Engineer: The target is a winged helix-turn-helix domain-containing protein from Cyanobacterium.

Target sequence: MARIKFIKSRGGLTTTERILQIIQENPKGLTLKSLKREINRPVSMLNICLKTLIQTKQIRVTVELNEDQIQKIYSCH

Starting nanobody: QVQLQESGGGLVQAGGSLRLSCAASGRTGHIDLMGWFRQAPGTEREFVAAIDGLLDLTYYADSVKGRFTISIDKAKNTVYLQMNSLKPEDTAVYYCAADVLIDVDDEAWYWGQGTQVTVSS

Folding the sequences together gives this model.
Amino acid sequence: MARIKFIKSRGGLTTTERILQIIQENPKGLTLKSLKREINRPVSMLNICLKTLIQTKQIRVTVELNEDQIQKIYSCH
Amino acid sequence: QVQLQESGGGLVQAGGSLRLSCAASGRTGHIDLMGWFRQAPGTEREFVAAIDGLLDLTYYADSVKGRFTISIDKAKNTVYLQMNSLKPEDTAVYYCAADVLIDVDDEAWYWGQGTQVTVSS
């Protein structure tokens, strides 16, 4: 019987790696809200992963002023 | 819900300093950013400074960079704006604001009631 490659369970992609992949696929950048819609993980987990990616300089944070509000935008270097 | 309360405004001479405080209460575990906006009579409200205490990142408007410093006391959910080298053009009502992530689809900015800062020459 061929083994099922679980492969799928190939948890080789960590949440951090998946977040980076999603940001790479969106060159205009993403907000935390948009990222939460793509990855259904707790906000605390997403923030830890984003902090790691920022500290290792794989992504950057910029702010945009939209009328009388600001937003954080996460994008690739 | 998040409620914001500012304090520390007042009258000060040009070149002087003031320290503003903004205490957040309520469901503060969902706050993404906290910061300050200001509005002088007859003008649009403008961004001053913001901080993300989780990422230890700060953001400043160019007009205040080098003179103002934002900081946070996470244990008190309180943000501070240290304003140094004040100029008459800094005269405004200063509003504390917080960006709150409500669920996956909702976000809201909560505003304080404002505190008057008046810088005399």
């Amino acid at each position: 019987m061929a083994r099922i490659k679980f492969i799928k369970s190939r948890g080789g992609l960590t949440t951090t790696e998946r977040i980076l992949q999603i940001i790479q696929e969106n060159p205009k950048g993403l907000t935390l809200k948009s990222l939460k819609r793509e990855i259904n993980r707790p906000v605390s987990m997403l923030n830890i992963c984003l902090k790691t990616l920022i500290q290792t300089k794989q992504i950057r944070v910029t702010v945009e002023l939209n009328e009388d509000q600001i937003q954080k935008i996460y994008s690739c270097h | 819900q998040v409620q914001l309360q500012e304090s520390g405004g007042g009258l000060v001479q040009a070149g002087g300093s003031l320290r503003l405080s903004c205490a957040a209460s309520g469901r503060t575990g969902h706050i993404d950013l906290m910061g300050w906006f200001r509005q002088a009579p007859g003008t649009e409200r403008e961004f001053v400074a913001a901080i993300d205490g989780l990422l230890d990142l700060t953001y400043y408007a160019d007009s205040v960079k080098g003179r103002f410093t934002i900081s946070i006391d996470k244990a008190k959910n309180t943000v501070y704006l240290q304003m140094n080298s004040l100029k008459p053009e800094d005269t405004a009502v200063y509003y504390c604001a917080a960006d709150v992530l409500i669920d996956v689809d909702d976000e809201a900015w909560y505003w304080g009631q404002g505190t008057q800062v008046t810088v005399s020459s």

Analyst: All structures and changes in binding here are computed predictions, not measurements.

Engineer: Numbering sequentially along each chain, what does the binder's Leu57 to Arg do?

Analyst: Leu57, in CDR2, rests against the target's Val61. The model sees about the same binding, so the parent sequence stays. Arginine also reaches Val61, probably with the hydrocarbon stretch of its side chain, while the binder's Phe37 loses the target's Leu65.

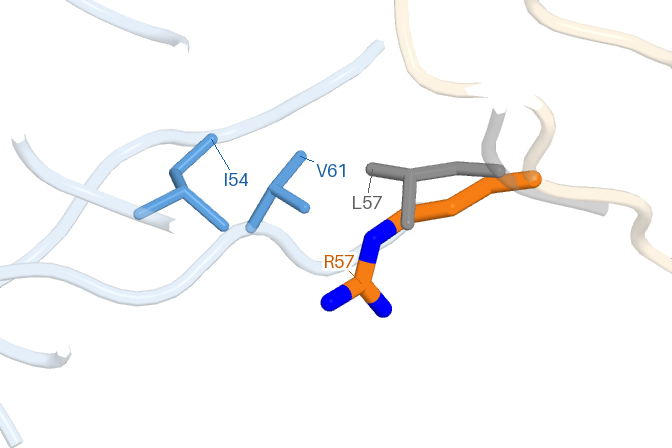
Leu57 to Arg near the target's Ile54 and Val61, with the old side chain gray, the new one orange and target residues blue. Here and below, any dashes link polar atoms that lie close in one sampled model; some don't hold up in repeat predictions, and the text doesn't count them.

Engineer: What about Leu101 to Ile in CDR3?

Analyst: Leu101 lies against the target's Leu32. Predicted binding is essentially unchanged, and leucine stays. Isoleucine adds contact with the target's Val43, but the binder's Asp105 loses a backbone hydrogen bond to the target's Lys33, so the effects may cancel.

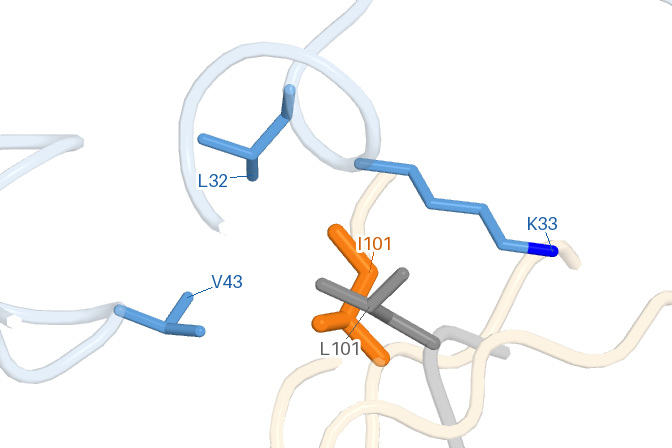
Leu101 to Ile beside the target's Leu32, Lys33 and Val43.

Engineer: And Tyr59 to Thr in CDR2?

Analyst: Tyr59 covers Val61 and Val63 on a target strand. The substitution is computed to be neutral and is not kept. Threonine reaches only Val63, and the Asp105 hydrogen bond goes here too. The full aromatic ring seems dispensable in this parent sequence.

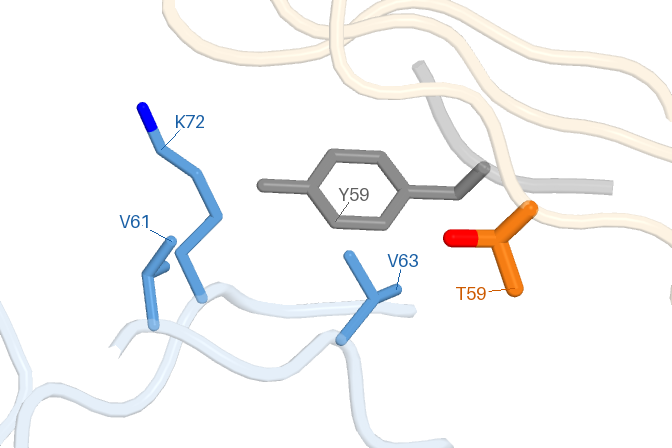
Tyr59 to Thr with the target's Val61, Val63 and Lys72.

Engineer: How do Asp99 to His and Trp109 to Tyr fare together?

Analyst: Both sit in CDR3, where Asp99 grazes the target's Ile70 and Trp109 presses on Gln69 and Ile70. The pair is predicted to bind better and enters the parent sequence.

The new residues touch the same partners. Elsewhere, the binder's Leu33, Phe47 and Ala50 meet the target's Val63, although Phe47 leaves Ile70 and Asp105 loses its hydrogen bond. A smaller ring, or less charge near Ile70, may help the nanobody settle against the strands, but the two effects cannot be separated.

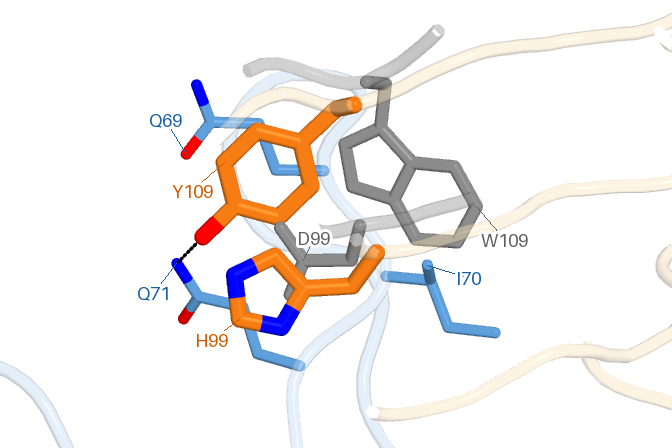
Trp109 to Tyr and Asp99 to His near the target's Gln69, Ile70 and Gln71.

Engineer: What happens with the binder's Leu54 to Ile?

Analyst: This CDR2 leucine leans on Asn47 in a target helix. The result is a predicted gain, and it carries forward. Isoleucine keeps that contact, while the binder's Ala50 loses the target's Val63, so the contacts don't explain the gain. Branching nearer the backbone might steady the loop.

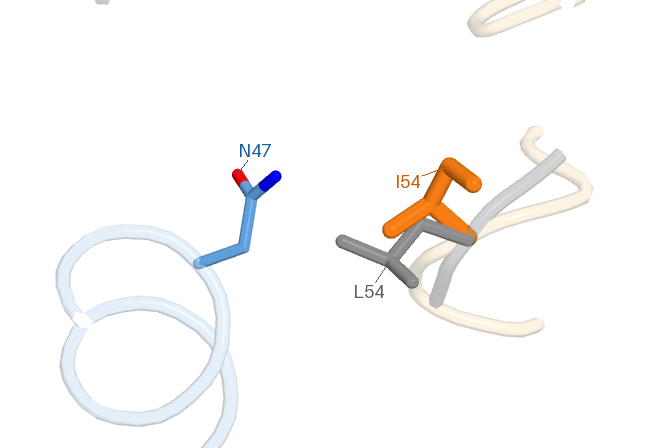
The binder's Leu54 to Ile beside the target's Asn47.

Engineer: How does Leu101 to Ile behave in this parent sequence?

Analyst: Leu101 now only brushes the target's Leu32 and Val43. The variant is expected to be a weaker binder, so leucine remains. Isoleucine brushes Leu32 alone, though Ala50 regains the target's Val63. Its shape may suit this spot less well, but such faint contacts are thin evidence.

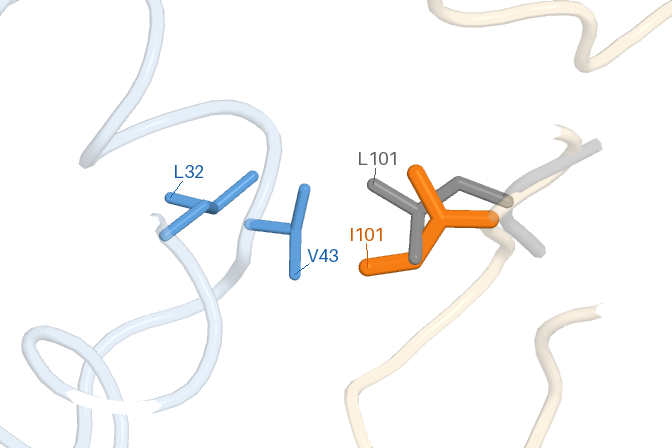
Leu101 to Ile with the target's Leu32 and Val43.

Engineer: What about Val104 to Lys with Glu107 to Trp, both in CDR3?

Analyst: Val104 lies along the target's Lys33 and Lys36, and Glu107 forms a salt bridge with Lys33. The combination is computed to be unfavorable and is dropped.

Lys104 hardly reaches the target's Val43, while Trp107 lies against Leu32 and Val43. Removing an acid and adding a positive charge near two target lysines probably costs more than the new packing returns.

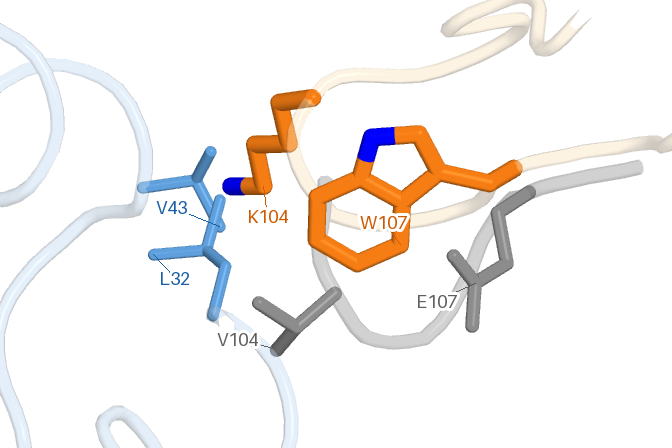
Val104 to Lys and Glu107 to Trp near the target's Leu32 and Val43, with the old binder overlaid on the new pose.

Engineer: This round combines Leu33 to Ile, Asp56 to Val, Leu101 to Asn and Tyr109 to Phe. What follows?

Analyst: Leu33, in CDR1, touches the target's Val63, Ile70 and Lys72, and Asp56, in CDR2, pairs with its Lys51. Leu101 skims the target's Leu32 and Val43, and Tyr109 rests on Gln69 and Ile70. The model predicts far worse binding, and none is kept.

The complex has no reliable predicted arrangement, so new contacts cannot be read. Losing the salt bridge or reshaping the hydrophobic contacts could each contribute.

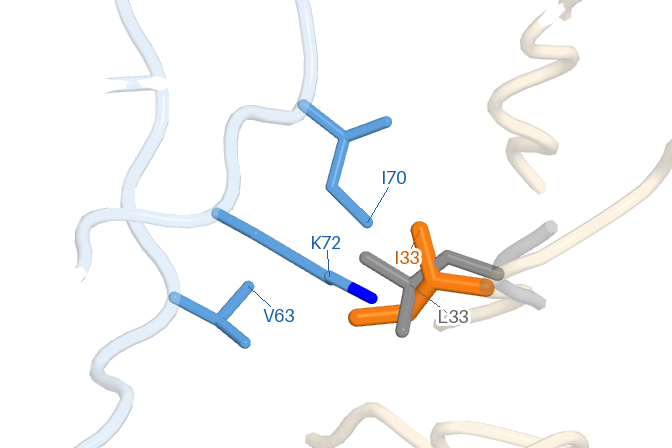
Leu33 to Ile with the target's Val63, Ile70 and Lys72.

Engineer: And His30 to Gly, Leu57 to Arg, Val100 to Ala and Val104 to Asp?

Analyst: His30 in CDR1 and Val100 in CDR3 have no lasting target contact. Leu57 now touches the target's Ile54, and Val104 its Lys33 and Lys36. This design is more likely to bind, by the model, and becomes the parent sequence.

Gly30 and Ala100 stay out of contact, and Arg57 lies on the target's Val61. Asp104 meets the target's Lys36, Pro42 and Val43, and hydrogen-bonds to the Val43 backbone. The framework's Arg45 gains a salt bridge with the target's Asp68, while the binder's Asp32 loses one with Lys72. An acid plausibly suits the lysine-bearing helix, but the gain belongs to the whole set.

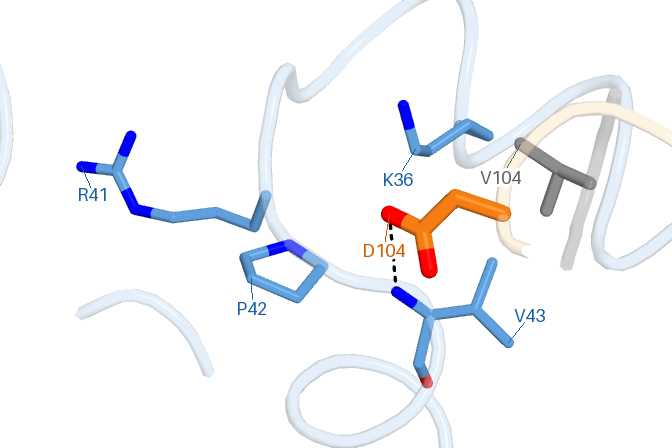
Val104 to Asp near the target's Lys36, Arg41, Pro42 and Val43, with the old binder overlaid on the new pose.

Engineer: What does Asp52 to Thr do by itself?

Analyst: Asp52, in CDR2, sits against the target's Lys72 and forms a salt bridge with it. The predicted loss is large, so aspartate stays. The model can no longer place the nanobody with confidence. Threonine is uncharged, which suggests that this charge pair anchors the interface, perhaps especially with the Asp32 bridge already gone.

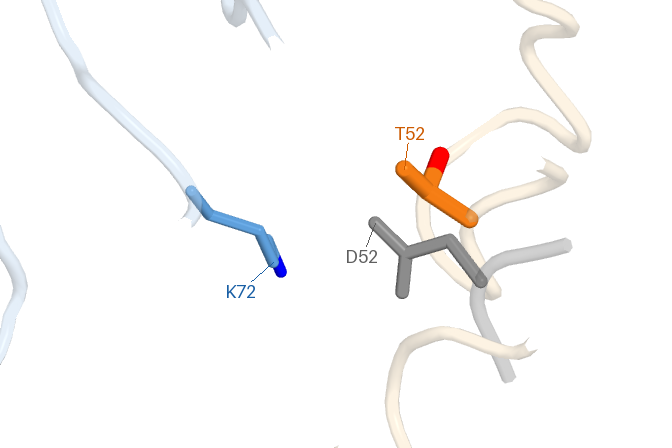
Asp52 to Thr beside the target's Lys72.

Engineer: How about Gly35 to Thr, Tyr59 to Trp, Asp105 to Val and Tyr109 to Asn?

Analyst: Gly35, in CDR1, grazes the target's Ile70, and Asp105 forms a salt bridge with its Lys36. Tyr59 covers the target's Val61 and Val63, and Tyr109 its Gln69 and Ile70. The set is predicted to bind worse and is left behind.

Thr35 still grazes Ile70, and Val105 only skims the target's Lys33. Trp59 adds a hydrogen bond to the Val61 backbone, and Asn109 bonds to Gln69 and the Ile70 backbone. However, the Lys36 bridge disappears, and the binder's Leu33, Arg45 and Ala50 lose contacts with the target's Ile70, Leu65 and Val63, respectively. The added hydrogen bonds apparently cannot make up for this.

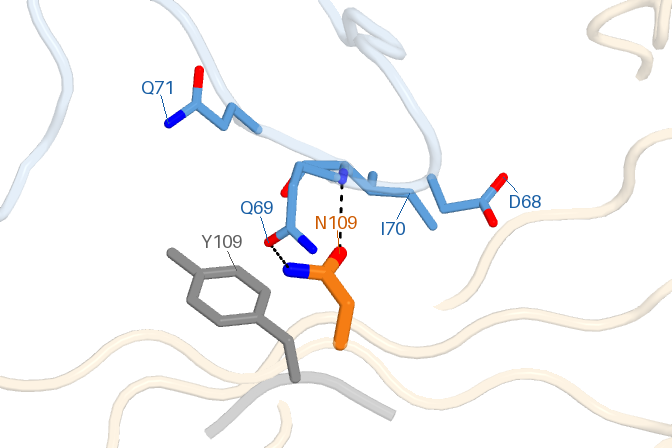
Tyr109 to Asn with the target's Asp68, Gln69, Ile70 and Gln71.

Engineer: What comes of Leu33 to Tyr with Arg57 to Met?

Analyst: Leu33 sits against the target's Ile70 and Lys72, and Arg57 against its Val61. This is expected to be a much weaker binder, and the parent sequence stands.

Tyr33 keeps those partners and hydrogen-bonds to their backbone, while Met57 shifts to the target's Ile54. The Arg45 salt bridge goes, as do contacts from the binder's Leu55 to the target's Val61 and from Asp104 to its Pro42. The bulkier ring may nudge the nanobody out of position, though methionine could share responsibility.

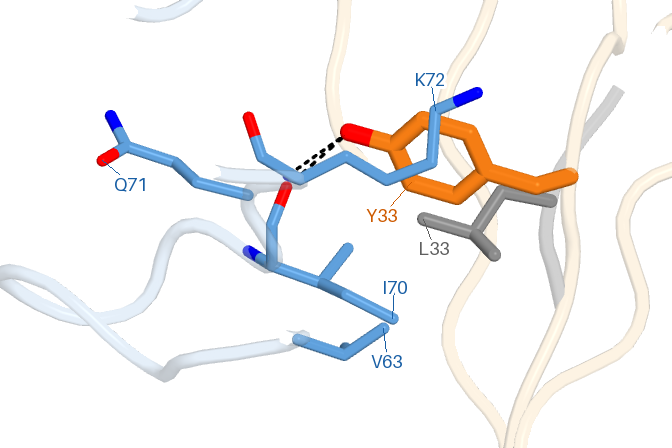
Leu33 to Tyr with the target's Val63, Ile70, Gln71 and Lys72.

Engineer: And Ala108 to Ser in CDR3?

Analyst: Ala108 makes no consistent contact with the target. The substitution is computed to be favorable and joins the parent sequence. Serine makes none either, while Asp104 loses the target's Pro42 and Asp105 its bridge to Lys36. The contacts leave this gain unexplained, though an effect on loop shape is possible.

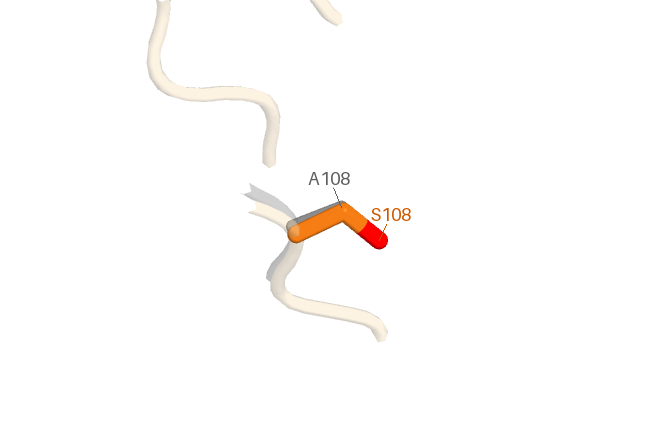
Ala108 to Ser, with no target residue close enough to be drawn.

Engineer: With Ser108 in place, what does Leu101 to Ile do?

Analyst: Leu101 now rests on the target's Val43. The model makes the variant less likely to bind, so leucine is retained. Isoleucine only skims the target's Leu32, Val43 and Asn47, even though Asp104 and Asp105 recover their lost contacts. Leucine may simply fit this hydrophobic spot more closely.

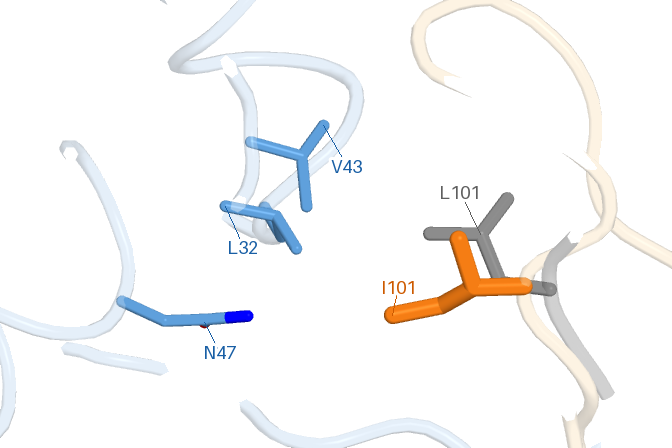
Leu101 to Ile among the target's Leu32, Val43 and Asn47.

Engineer: What about the binder's Asp52 to Glu, Ile54 to Lys, Tyr59 to Phe and Tyr109 to Leu?

Analyst: Asp52 pairs with the target's Lys72, and Ile54 touches its Asn47 and makes a backbone hydrogen bond with Lys51. The tyrosines cover their usual strand sites, the target's Val61 and Val63, and Gln69 and Ile70. A large predicted loss follows, and all are discarded.

No dependable pose emerges. Glutamate keeps the charge but may be too long, and the new lysine may repel the target's Lys51. Neither idea is tested alone.

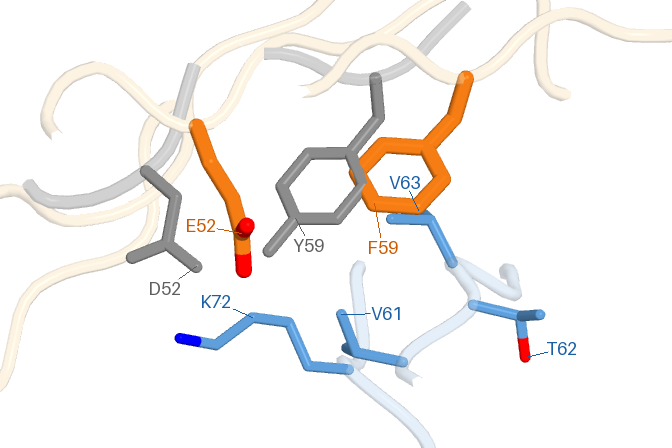
Tyr59 to Phe and Asp52 to Glu near the target's Val61, Thr62, Val63 and Lys72.

Engineer: And Leu101 to Ile together with Asp103 to Arg?

Analyst: Leu101 touches the target's Val43, while Asp103, also in CDR3, has no regular partner. The pair is predicted to bind worse and is not adopted. Ile101 still meets Val43, Arg103 stays unpaired, and Asp104 regains the target's Pro42, so the contacts offer no clear cause. Extra positive charge may be unwelcome, but isoleucine alone already gives a predicted loss.

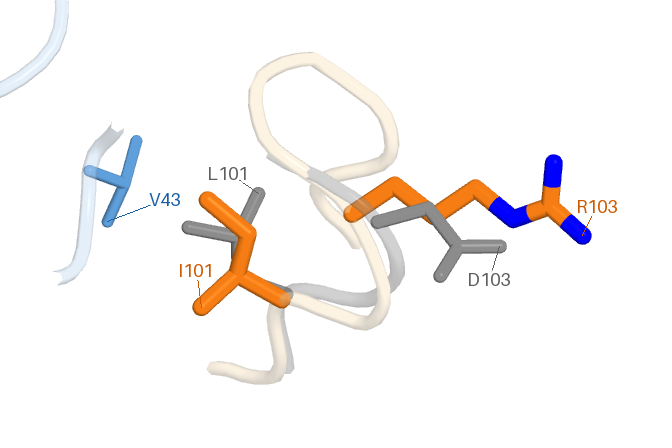
Leu101 to Ile and Asp103 to Arg near the target's Val43.

Engineer: Which design comes out best overall?

Analyst: The one completed by Ala108 to Ser. It also carries His30 to Gly, Leu54 to Ile, Leu57 to Arg, Asp99 to His, Val100 to Ala, Val104 to Asp and Trp109 to Tyr. It is predicted to bind far better than the starting nanobody, with a confidently modelled interface.

Final sequence: QVQLQESGGGLVQAGGSLRLSCAASGRTGGIDLMGWFRQAPGTEREFVAAIDGILDRTYYADSVKGRFTISIDKAKNTVYLQMNSLKPEDTAVYYCAAHALIDDDDESYYWGQGTQVTVSS

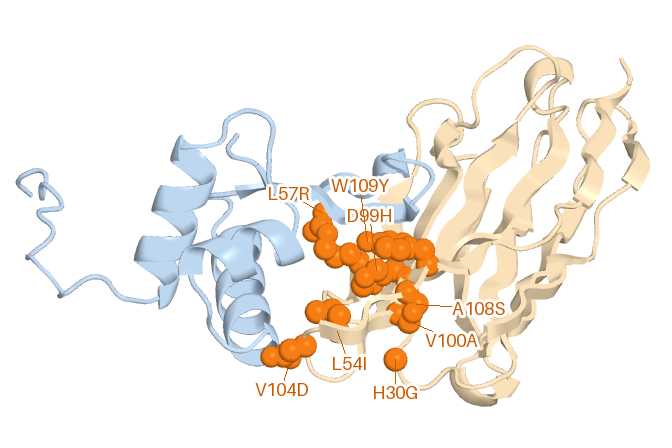
The whole final complex, with the target pale blue, the binder pale orange and side chains that differ from the start as orange spheres.

Engineer: What does this target want from a binder?

Analyst: The predictions favor hydrophobic cover for the target's strand residues Val61, Val63, Leu65 and Ile70. The binder supplies it through Leu33, Leu55, Tyr59 and Tyr109, helped by the framework's Phe37, Phe47 and Trp111. At the target's helices, they favor the binder's Ile54 against Asn47 and Leu101 against Val43.

They also favor well-placed acids: most clearly Asp52 opposite the target's Lys72 and, on evidence from combined substitutions, Glu107 opposite Lys33 and Asp104 at the Val43 backbone.

They argue against removing the Asp52 charge or putting isoleucine at binder position 101 in the improved designs. More tentatively, they discourage replacing the binder's Leu33, adding positive charge near the target's lysines, and trading hydrophobic packing for extra hydrogen bonds.